Mutating an antibody Fv against primosomal replication protein N

Target, primosomal replication protein N from Betaproteobacteria: MLDGELVELDTLRYTPAGVARIALKIRHTSTQQEAGVERKVQCDIPALALGVAAKQASEMQVGQRVRVEGFLAQRSLRITQLVLHINNIILG

Starting Fv, numbered sequentially along each chain: VH: DVQLVESGGGLVQPGGSRKLSCSASGFTFSDYAMHWVRQAPEKGLEWVAYIISTGTVKYYADTVKGRFTISRDDPKNTLFLQMTSLRSEDTAMYYCVRLPDPDDDDFNSFWGQGTTLTVSS VL: DIVMTQATSSVPVTPGESVSISCRSSKSLRDVFGDNNLYWFLQRPGQSPQLLIYRASDRASGVPDRFSGSGSGTAFTLTISRLEAEDVGVYYCMQNIGPIYTFGAGTKLELK

Here is the predicted structure of the unmutated complex.
């Protein structure tokens, strides 16, 4: 769903419940149409992976290209910052 | 009314072993990661170890890795630090601590009064 | 390991003055979300440490507004405005960007 370059990768950590957790940032670059005008866009998207996806992401390196599937939601129940919550992440 | 009470310190010979305990009350102990932090006489704070709430993940400072084991008994609200191969540089006040945990959006900190370990011939 | 450096070990102070305490880290403490994982603790004489500041600039509950934190990345400052006699003690910075935690060596504020 989203393609990009892995530009930041935090340390693998664990929630109190023992679930693996890692934060990462994905640089997306594309060409889009906005109001009939072609626009080159780049955005750095903060993302969070849990469980298997977190362990897979932890084996990657900054600079690699990734494909991710996920959804936008708040970082947590208390923190209203929107982040990409990753269901699946693979190289390429 | 959070309370953390350490015990088990005292005088130990070099190469010896000691197990420190910490009794917790005033919060749901099983929900929180717990830490040990030490302070040698007239010195600064040194982080020693932590254990997540499920007990399945533990981290140690390099200065104690391989010699110290952190553990918890959640039904008894108790944190432990098993220390072996003790050295004179392990002489310190040992604090049982709940430190801020961004993985849990927890930005509180609670410290016990400490228990003193002295490693000396 | 991330090294936390507090270059000044002791600062003589007078009540009513403003004082700043510096902390540097060997690596950026800013996480992916933009939070600086930097904390300030105060240990008053004969007491256990207490948390003053989290996320570099947010005051912990019950901490007076004369304590303020600033900085980002690798360089951080705790500023105490209108210092009171009860503010003497040792100030420590701490990082927890992970996986392990480390403290600075401490900066002692002493009355002149």
């Amino acid at each position: 769903m989203l393609d990009g370059e892995l530009v930041e990768l935090d340390t693998l950590r664990y929630t109190p419940a023992g679930v693996a957790r890692i934060a990462l940032k994905i640089r997306h670059t594309s060409t889009q149409q906005e109001a009939g005008v072609e626009r080159k866009v780049q955005c750095d998207i903060p993302a969070l992976a849990l469980g298997v996806a977190a362990k897979q992401a932890s084996e990657m390196q900054v600079g690699q290209r990734v494909r991710v599937e996920g959804f936008l939601a708040q970082r947590s129940l208390r923190i209203t910052q929107l982040v990409l919550h990753i269901n699946n992440i693979i190289l390429g | 009314d959070v309370q953390l009470v350490e015990s088990g310190g005292g005088l130990v010979q070099p190469g010896g072993s000691r197990k420190l305990s910490c009794s917790a009350s005033g919060f749901t102990f099983s929900d929180y990661a717990m830490h040990w932090v030490r302070q040698a006489p007239e010195k600064g704070l040194e982080w020693v170890a932590y254990i997540i709430s499920t007990g399945t993940v533990k981290y140690y400072a390099d200065t104690v890795k391989g010699r110290f084991t952190i553990s918890r008994d959640d039904p008894k609200n108790t944190l432990f630090l098993q220390m072996t191969s003790l050295r004179s540089e392990d002489t310190a006040m040992y604090y049982c601590v709940r430190l801020p945990d961004p993985d849990d959006d927890d930005f509180n900190s609670f410290w016990g009064q400490g228990t003193t370990l002295t490693v000396s011939s | 390991d991330i090294v936390m450096t507090q270059a000044t070990s002791s600062v003589p102070v007078t009540p009513g003055e403003s004082v700043s305490i510096s902390c540097r880290s060997s690596k950026s403490l800013r996480d992916v979300f933009g939070d600086n994982n930097l904390y300030w603790f105060l240990q008053r004489p004969g007491q256990s440490p207490q948390l003053l500041i989290y996320r570099a600039s947010d005051r912990a509950s019950g901490v007076p507004d004369r304590f303020s934190g600033s900085g980002s990345g690798t360089a951080f400052t705790l500023t105490i405005s209108r210092l009171e006699a009860e503010d003497v003690g040792v100030y420590y910075c701490m990082q927890n960007i992970g996986p392990i935690y480390t403290f600075g060596a401490g900066t002692k504020l002493e009355l002149k």

The site combined strands and loops. CDR-H2 lay against target Tyr14, Pro16 and Ala17, while CDR-H3 and CDR-L3 converged on target Arg13. CDR-L1 covered a largely nonpolar patch around target Ala23, Pro46 and Val83. All structures and binding changes here were computed, and none was checked by experiment. Below, antibody residues carry a chain label, and unlabelled residues are the target's.

1. The first mutant combined heavy-chain S53T and light-chain V32T. The serine had packed on Pro16 and hydrogen-bonded to its backbone. The valine had rested against Asp10, Ala23, Leu24, Lys25 and Pro46, its backbone bonding to Asp10 and Lys25. The modelled interaction got far weaker than the starting design's. Light-chain Thr32 kept those bonds and reached Glu8 but stopped packing on Lys25 and Pro46, perhaps because a hydroxyl suited that surface poorly. Heavy-chain Thr53 held Pro16, though its neighbour, heavy-chain Thr54, lost a backbone bond there.

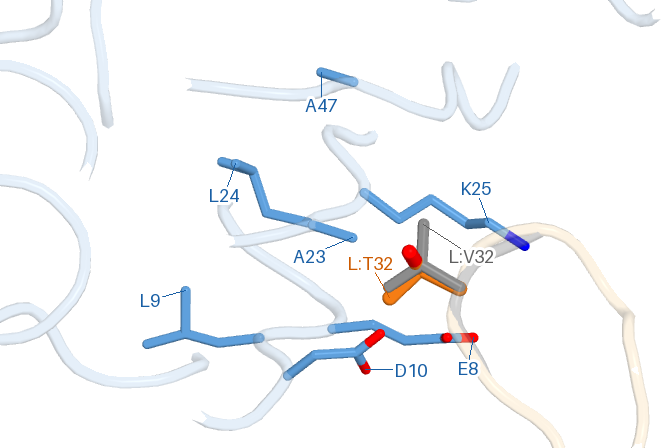
Light-chain V32T near Asp10, Ala23, Leu24 and Lys25, with old side chains gray, new ones orange and target residues blue in the close-ups. Each close-up shows one of several predicted models, with close polar atoms joined by dashes; the discussion ignores those that don't recur across predictions.

2. Light-chain I97W and G98K replaced an isoleucine whose backbone bonded to Arg13 and a glycine that grazed Thr11 and Arg13. The predicted effect was about neutral, so the starting design remained the current lead. The tryptophan kept the bond and packed on Asp10, while the lysine met Thr11 and light-chain Pro99 left it. The extra bulk apparently fitted without adding much.

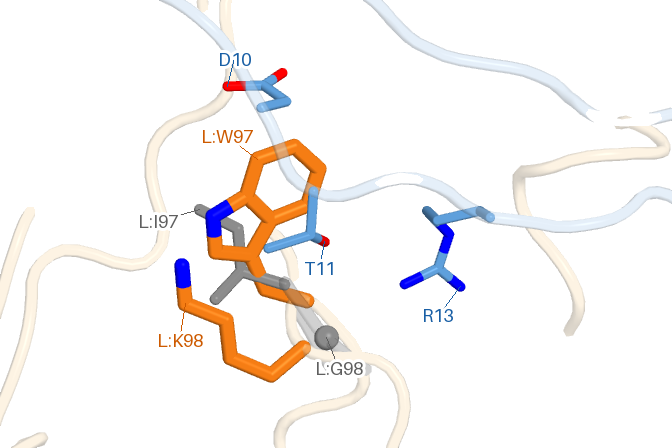
Light-chain I97W and G98K with Asp10, Thr11 and Arg13.

3. Heavy-chain S53A removed the hydroxyl that bonded to Pro16, and light-chain P99T replaced a proline packed on Thr11. This mutant came out ahead in the prediction and became the current lead. The alanine still packed on Pro16 and bonded to it backbone to backbone, while the threonine only brushed Thr11 and Leu12. The hydroxyl thus looked dispensable, but the contacts did not explain the gain.

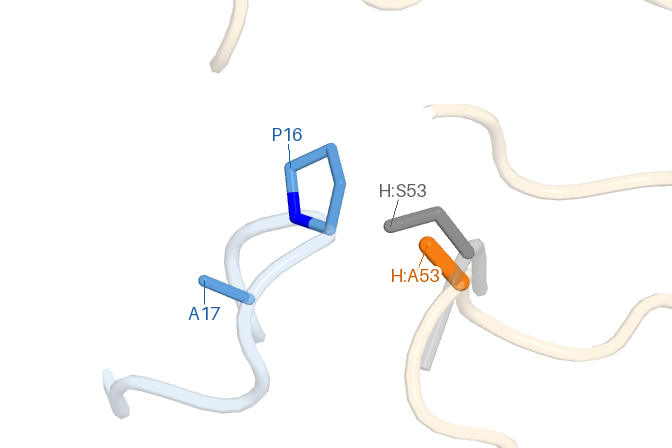
Heavy-chain S53A beside Pro16 and Ala17.

4. Next came heavy-chain I52L, at a residue lightly touching Tyr14, Thr15, Pro16 and Gly18, together with light-chain V32Y, at the valine against Ala23 and Pro46. The predicted effect was strongly negative. No reliable pose emerged, so there were no new contacts to read. Tyrosine may have been too large for the valine's place, though the leucine could also have contributed.

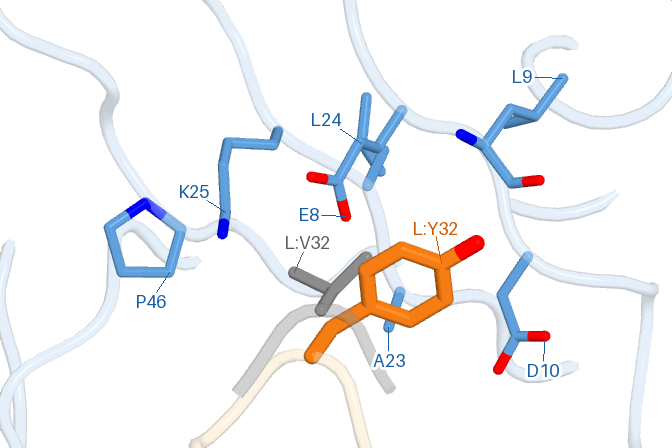
Light-chain V32Y with Asp10, Ala23, Lys25 and Pro46.

5. Heavy-chain A53Y and D101W put aromatic rings where the alanine had packed on Pro16 and the aspartate had just skimmed it. The modelled interface deteriorated. The tyrosine added Ala17, and the tryptophan spread from Arg13 to Pro16. However, heavy-chain Thr54 lost its hold on Pro16 and Ala17, and heavy-chain Asp103 traded its Arg13 salt bridge for one with Arg75. The rings probably displaced contacts worth more than those they made.

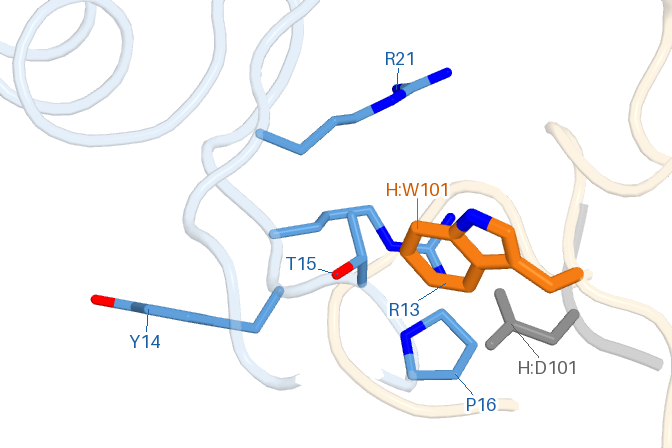
Heavy-chain D101W with Arg13, Tyr14, Thr15, Pro16 and Arg21.

6. This mutant carried heavy-chain T54S and D105E. The threonine had bonded to the Pro16 backbone and packed on Ala17, and in the current lead the aspartate formed a salt bridge with Arg78. The modelled interaction got stronger, and both mutations were carried forward. The serine added a side-chain bond to the Pro16 backbone, although heavy-chain Ala53 lost its own bond there. The glutamate kept Arg78, bonded to Ser76 and packed on Ile79, plausibly thanks to its longer reach. Either could have produced the gain.

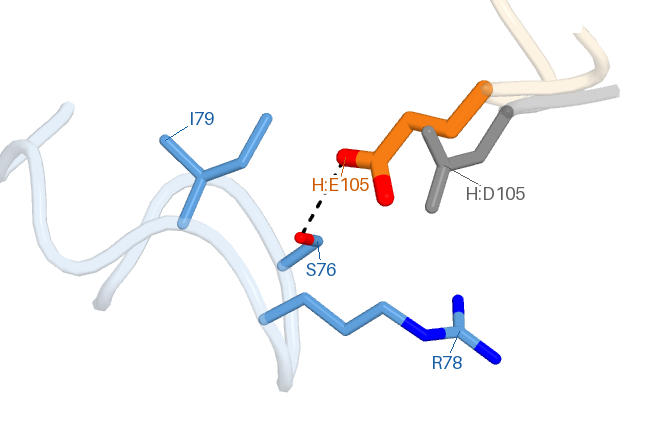
Heavy-chain D105E with Ser76, Arg78 and Ile79.

7. Light-chain V32Q changed the valine packed against Ala23 and Pro46, while light-chain G98W changed a glycine whose backbone now bonded to Arg13. The pair finished far behind the current lead in the prediction. The complex could not be placed with confidence. A longer, polar glutamine might have fitted the patch badly, or tryptophan might have crowded CDR-L3.

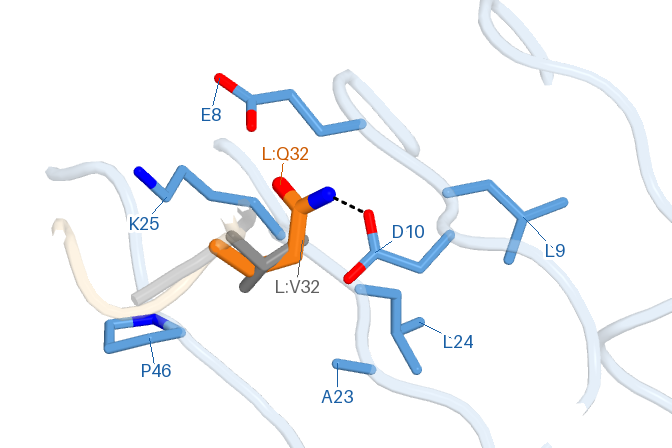
Light-chain V32Q with Asp10, Ala23, Lys25 and Pro46.

8. Heavy-chain S54T and light-chain T99P restored two starting residues. The serine had bonded to Pro16 through both backbone and side chain, and the threonine had been in slight contact with Thr11 and Leu12. The predicted effect was negative. Heavy-chain Thr54 lacked the side-chain bond, while light-chain Pro99 packed on Thr11 again. Losing that bond may have mattered, but contacts were gained elsewhere and neither reversal was tested alone.

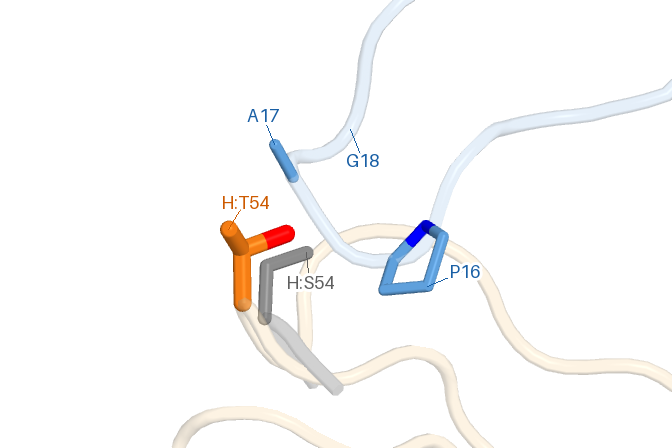
Heavy-chain S54T with Pro16, Ala17 and Gly18.

9. Light-chain D31N neutralized an aspartate at the fringe of Glu8 and Asp10, and light-chain I97P replaced the isoleucine that bonded to Arg13 through its backbone. The modelled interaction was essentially unchanged, and the current lead stayed. The asparagine remained peripheral. Both the proline and light-chain Asn96 lost the bond to Arg13, but heavy-chain Asp101 gained a salt bridge to it, which may have compensated.

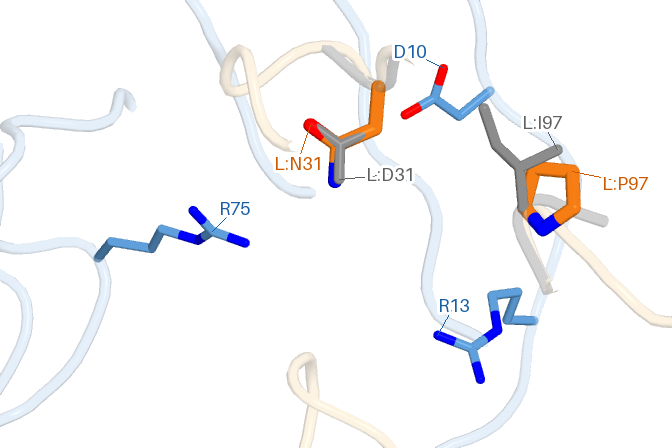
Light-chain D31N and I97P with Asp10, Arg13 and Arg75.

10. Light-chain V32P and D35V altered the valine spanning Asp10, Ala23, Leu24, Lys25 and Pro46, and an aspartate salt-bridged to Arg75. This mutant came out behind in the prediction. Proline, which has no backbone NH, lost the bond to Asp10, along with the packing on Lys25 and Pro46. The new valine hardly reached Arg75 and could not pair with its charge. Both losses were plausible causes.

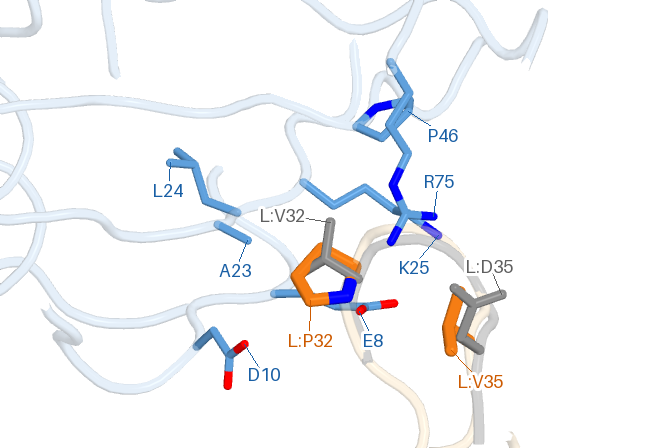
Light-chain V32P and D35V with Asp10, Ala23, Lys25, Pro46 and Arg75.

11. Glutamine went in twice, as heavy-chain E105Q and light-chain F33Q. The glutamate had engaged Ser76, Arg78 and Ile79. The phenylalanine had packed on Ala23, Pro46, Arg75, Gln81 and Val83, with a backbone bond to Gln81. The modelled interface deteriorated sharply. Heavy-chain Gln105 made no lasting contact, and light-chain Gln33 had only a backbone bond to Arg75. Removing a charge and a nonpolar ring together probably loosened both loops.

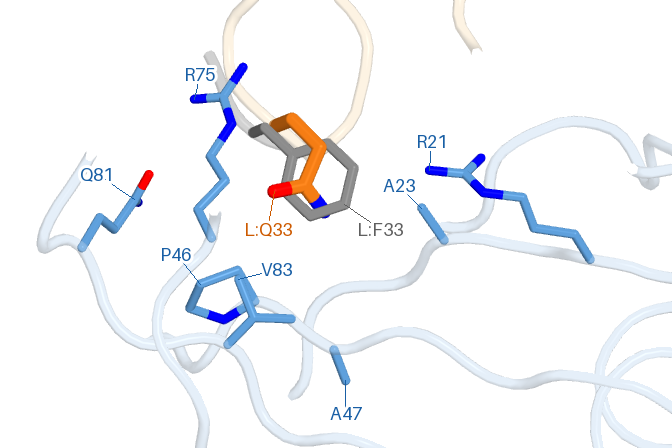
Light-chain F33Q with Ala23, Pro46, Arg75, Gln81 and Val83.

12. Heavy-chain D104L replaced an aspartate packed on Pro16, and light-chain F33L replaced the ring lying across Ala23, Pro46 and Val83. The modelled interaction got much weaker. Heavy-chain Leu104 still packed on Pro16. Light-chain Leu33 retained only Arg75 and the backbone bond to Gln81, and light-chain Val32 lost its bond to Lys25. Being hydrophobic was apparently not enough, and the patch seemed to need the ring's breadth.

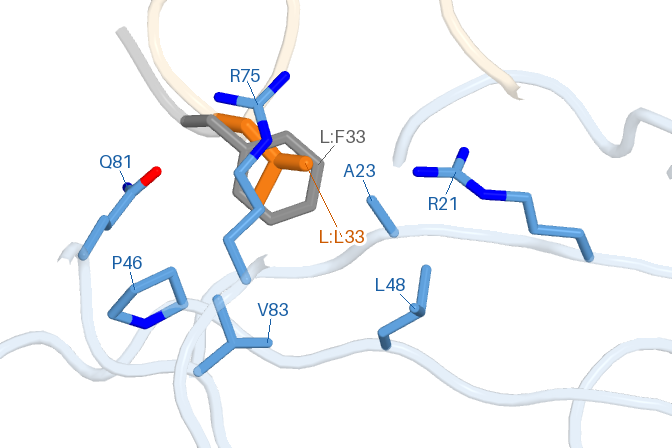
Light-chain F33L with Ala23, Pro46, Arg75, Gln81 and Val83.

13. Heavy-chain A53S and E105D returned to the starting residues, replacing the alanine on Pro16 and the glutamate that reached Ser76, Arg78 and Ile79. In the prediction, the mutant fell behind the current lead. The serine regained its bond to the Pro16 backbone, but the aspartate kept only Ile79. Shorter reach was a likely cost, although the serine's share could not be separated.

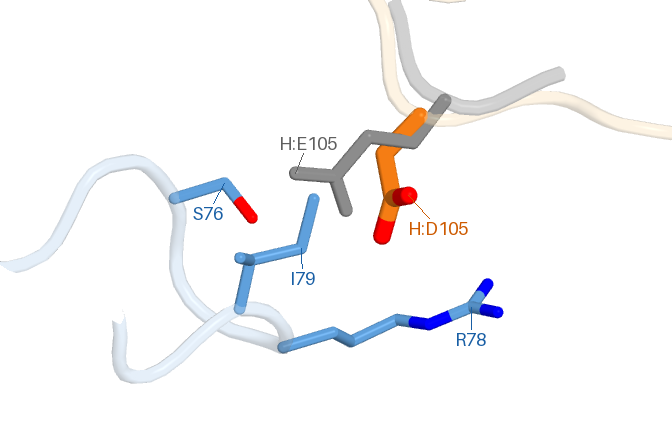
Heavy-chain E105D with Ser76, Arg78 and Ile79.

14. Heavy-chain A33N changed an alanine with no consistent target contact, and light-chain N96M changed an asparagine whose backbone bonded to Arg13. The modelled interface improved, making this the current lead. The new asparagine only grazed Pro16, and the methionine kept the backbone bond. Heavy-chain Pro102 now packed on Arg13, while heavy-chain Ser54 lost its side-chain bond and heavy-chain Asp104 left Pro16. The benefit may have come indirectly from loop positioning, since the new side chains explained little.

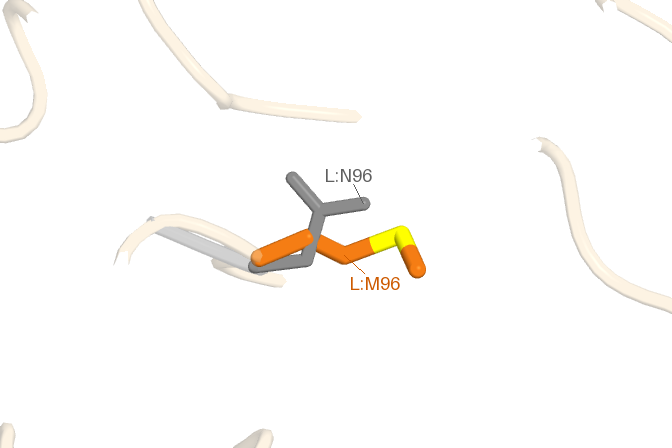
Light-chain N96M, with no target residue near enough to be drawn.

15. Heavy-chain D101Y enlarged the aspartate that skimmed Pro16, and light-chain I97V trimmed the isoleucine that was backbone-bonded to Arg13. The predicted effect was negative. The tyrosine packed on Pro16 and the valine kept the bond, but heavy-chain Pro102 and light-chain Thr99 both stopped packing on Arg13. As in mutant 5, a ring at heavy-chain 101 may have disturbed the arrangement around that arginine.

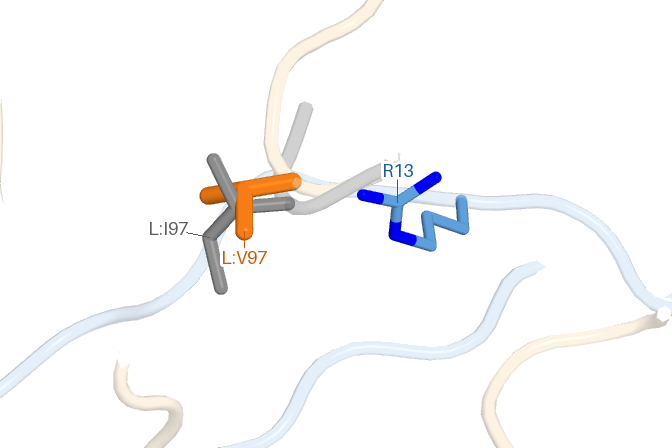
Light-chain I97V beside Arg13.

Mutant 14 was the best overall, with a confidently modelled interface and a place far ahead of the starting design in the prediction. It carried heavy-chain A33N, S53A, T54S and D105E, plus light-chain N96M and P99T.

Final Fv: VH: DVQLVESGGGLVQPGGSRKLSCSASGFTFSDYNMHWVRQAPEKGLEWVAYIIASGTVKYYADTVKGRFTISRDDPKNTLFLQMTSLRSEDTAMYYCVRLPDPDDEDFNSFWGQGTTLTVSS VL: DIVMTQATSSVPVTPGESVSISCRSSKSLRDVFGDNNLYWFLQRPGQSPQLLIYRASDRASGVPDRFSGSGSGTAFTLTISRLEAEDVGVYYCMQMIGTIYTFGAGTKLELK

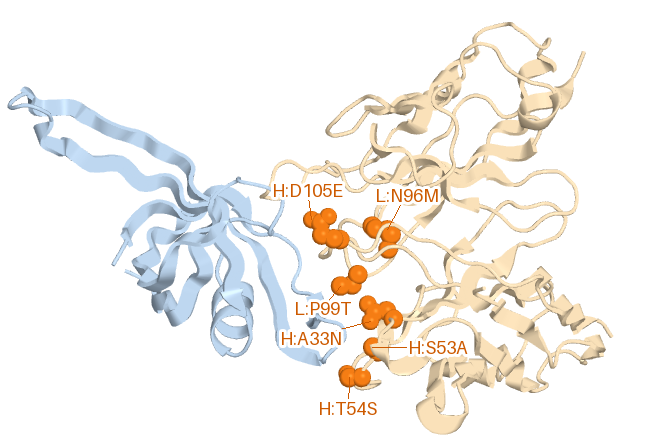
The whole final complex, with the target pale blue, the binder pale orange and side chains that differ from the start as orange spheres.

Because mutations came in pairs, what this target wanted had to be inferred. The predictions favored a small, branched, nonpolar valine at light-chain 32 and an aromatic phenylalanine at light-chain 33, covering Ala23, Pro46 and Val83. Every mutant that changed either one fell behind. The best design also kept acids facing arginines, with heavy-chain Asp103 against Arg13 and Arg21, and light-chain Asp35 against Arg75. Light-chain 96 to 98 held Arg13 through their backbone, and position 97 tolerated quite different side chains.

Beside Pro16 and Ala17, the predictions favored small residues, heavy-chain Ala53 and Ser54. They also leaned toward glutamate at heavy-chain 105, although its contacts were not prominent in the final model, and toward the pairing of heavy-chain Asn33 with light-chain Met96. They argued against polar or bulky replacements at light-chain 32, losing the ring at light-chain 33, and aromatics at heavy-chain 101, where added packing came with lost contacts to Arg13.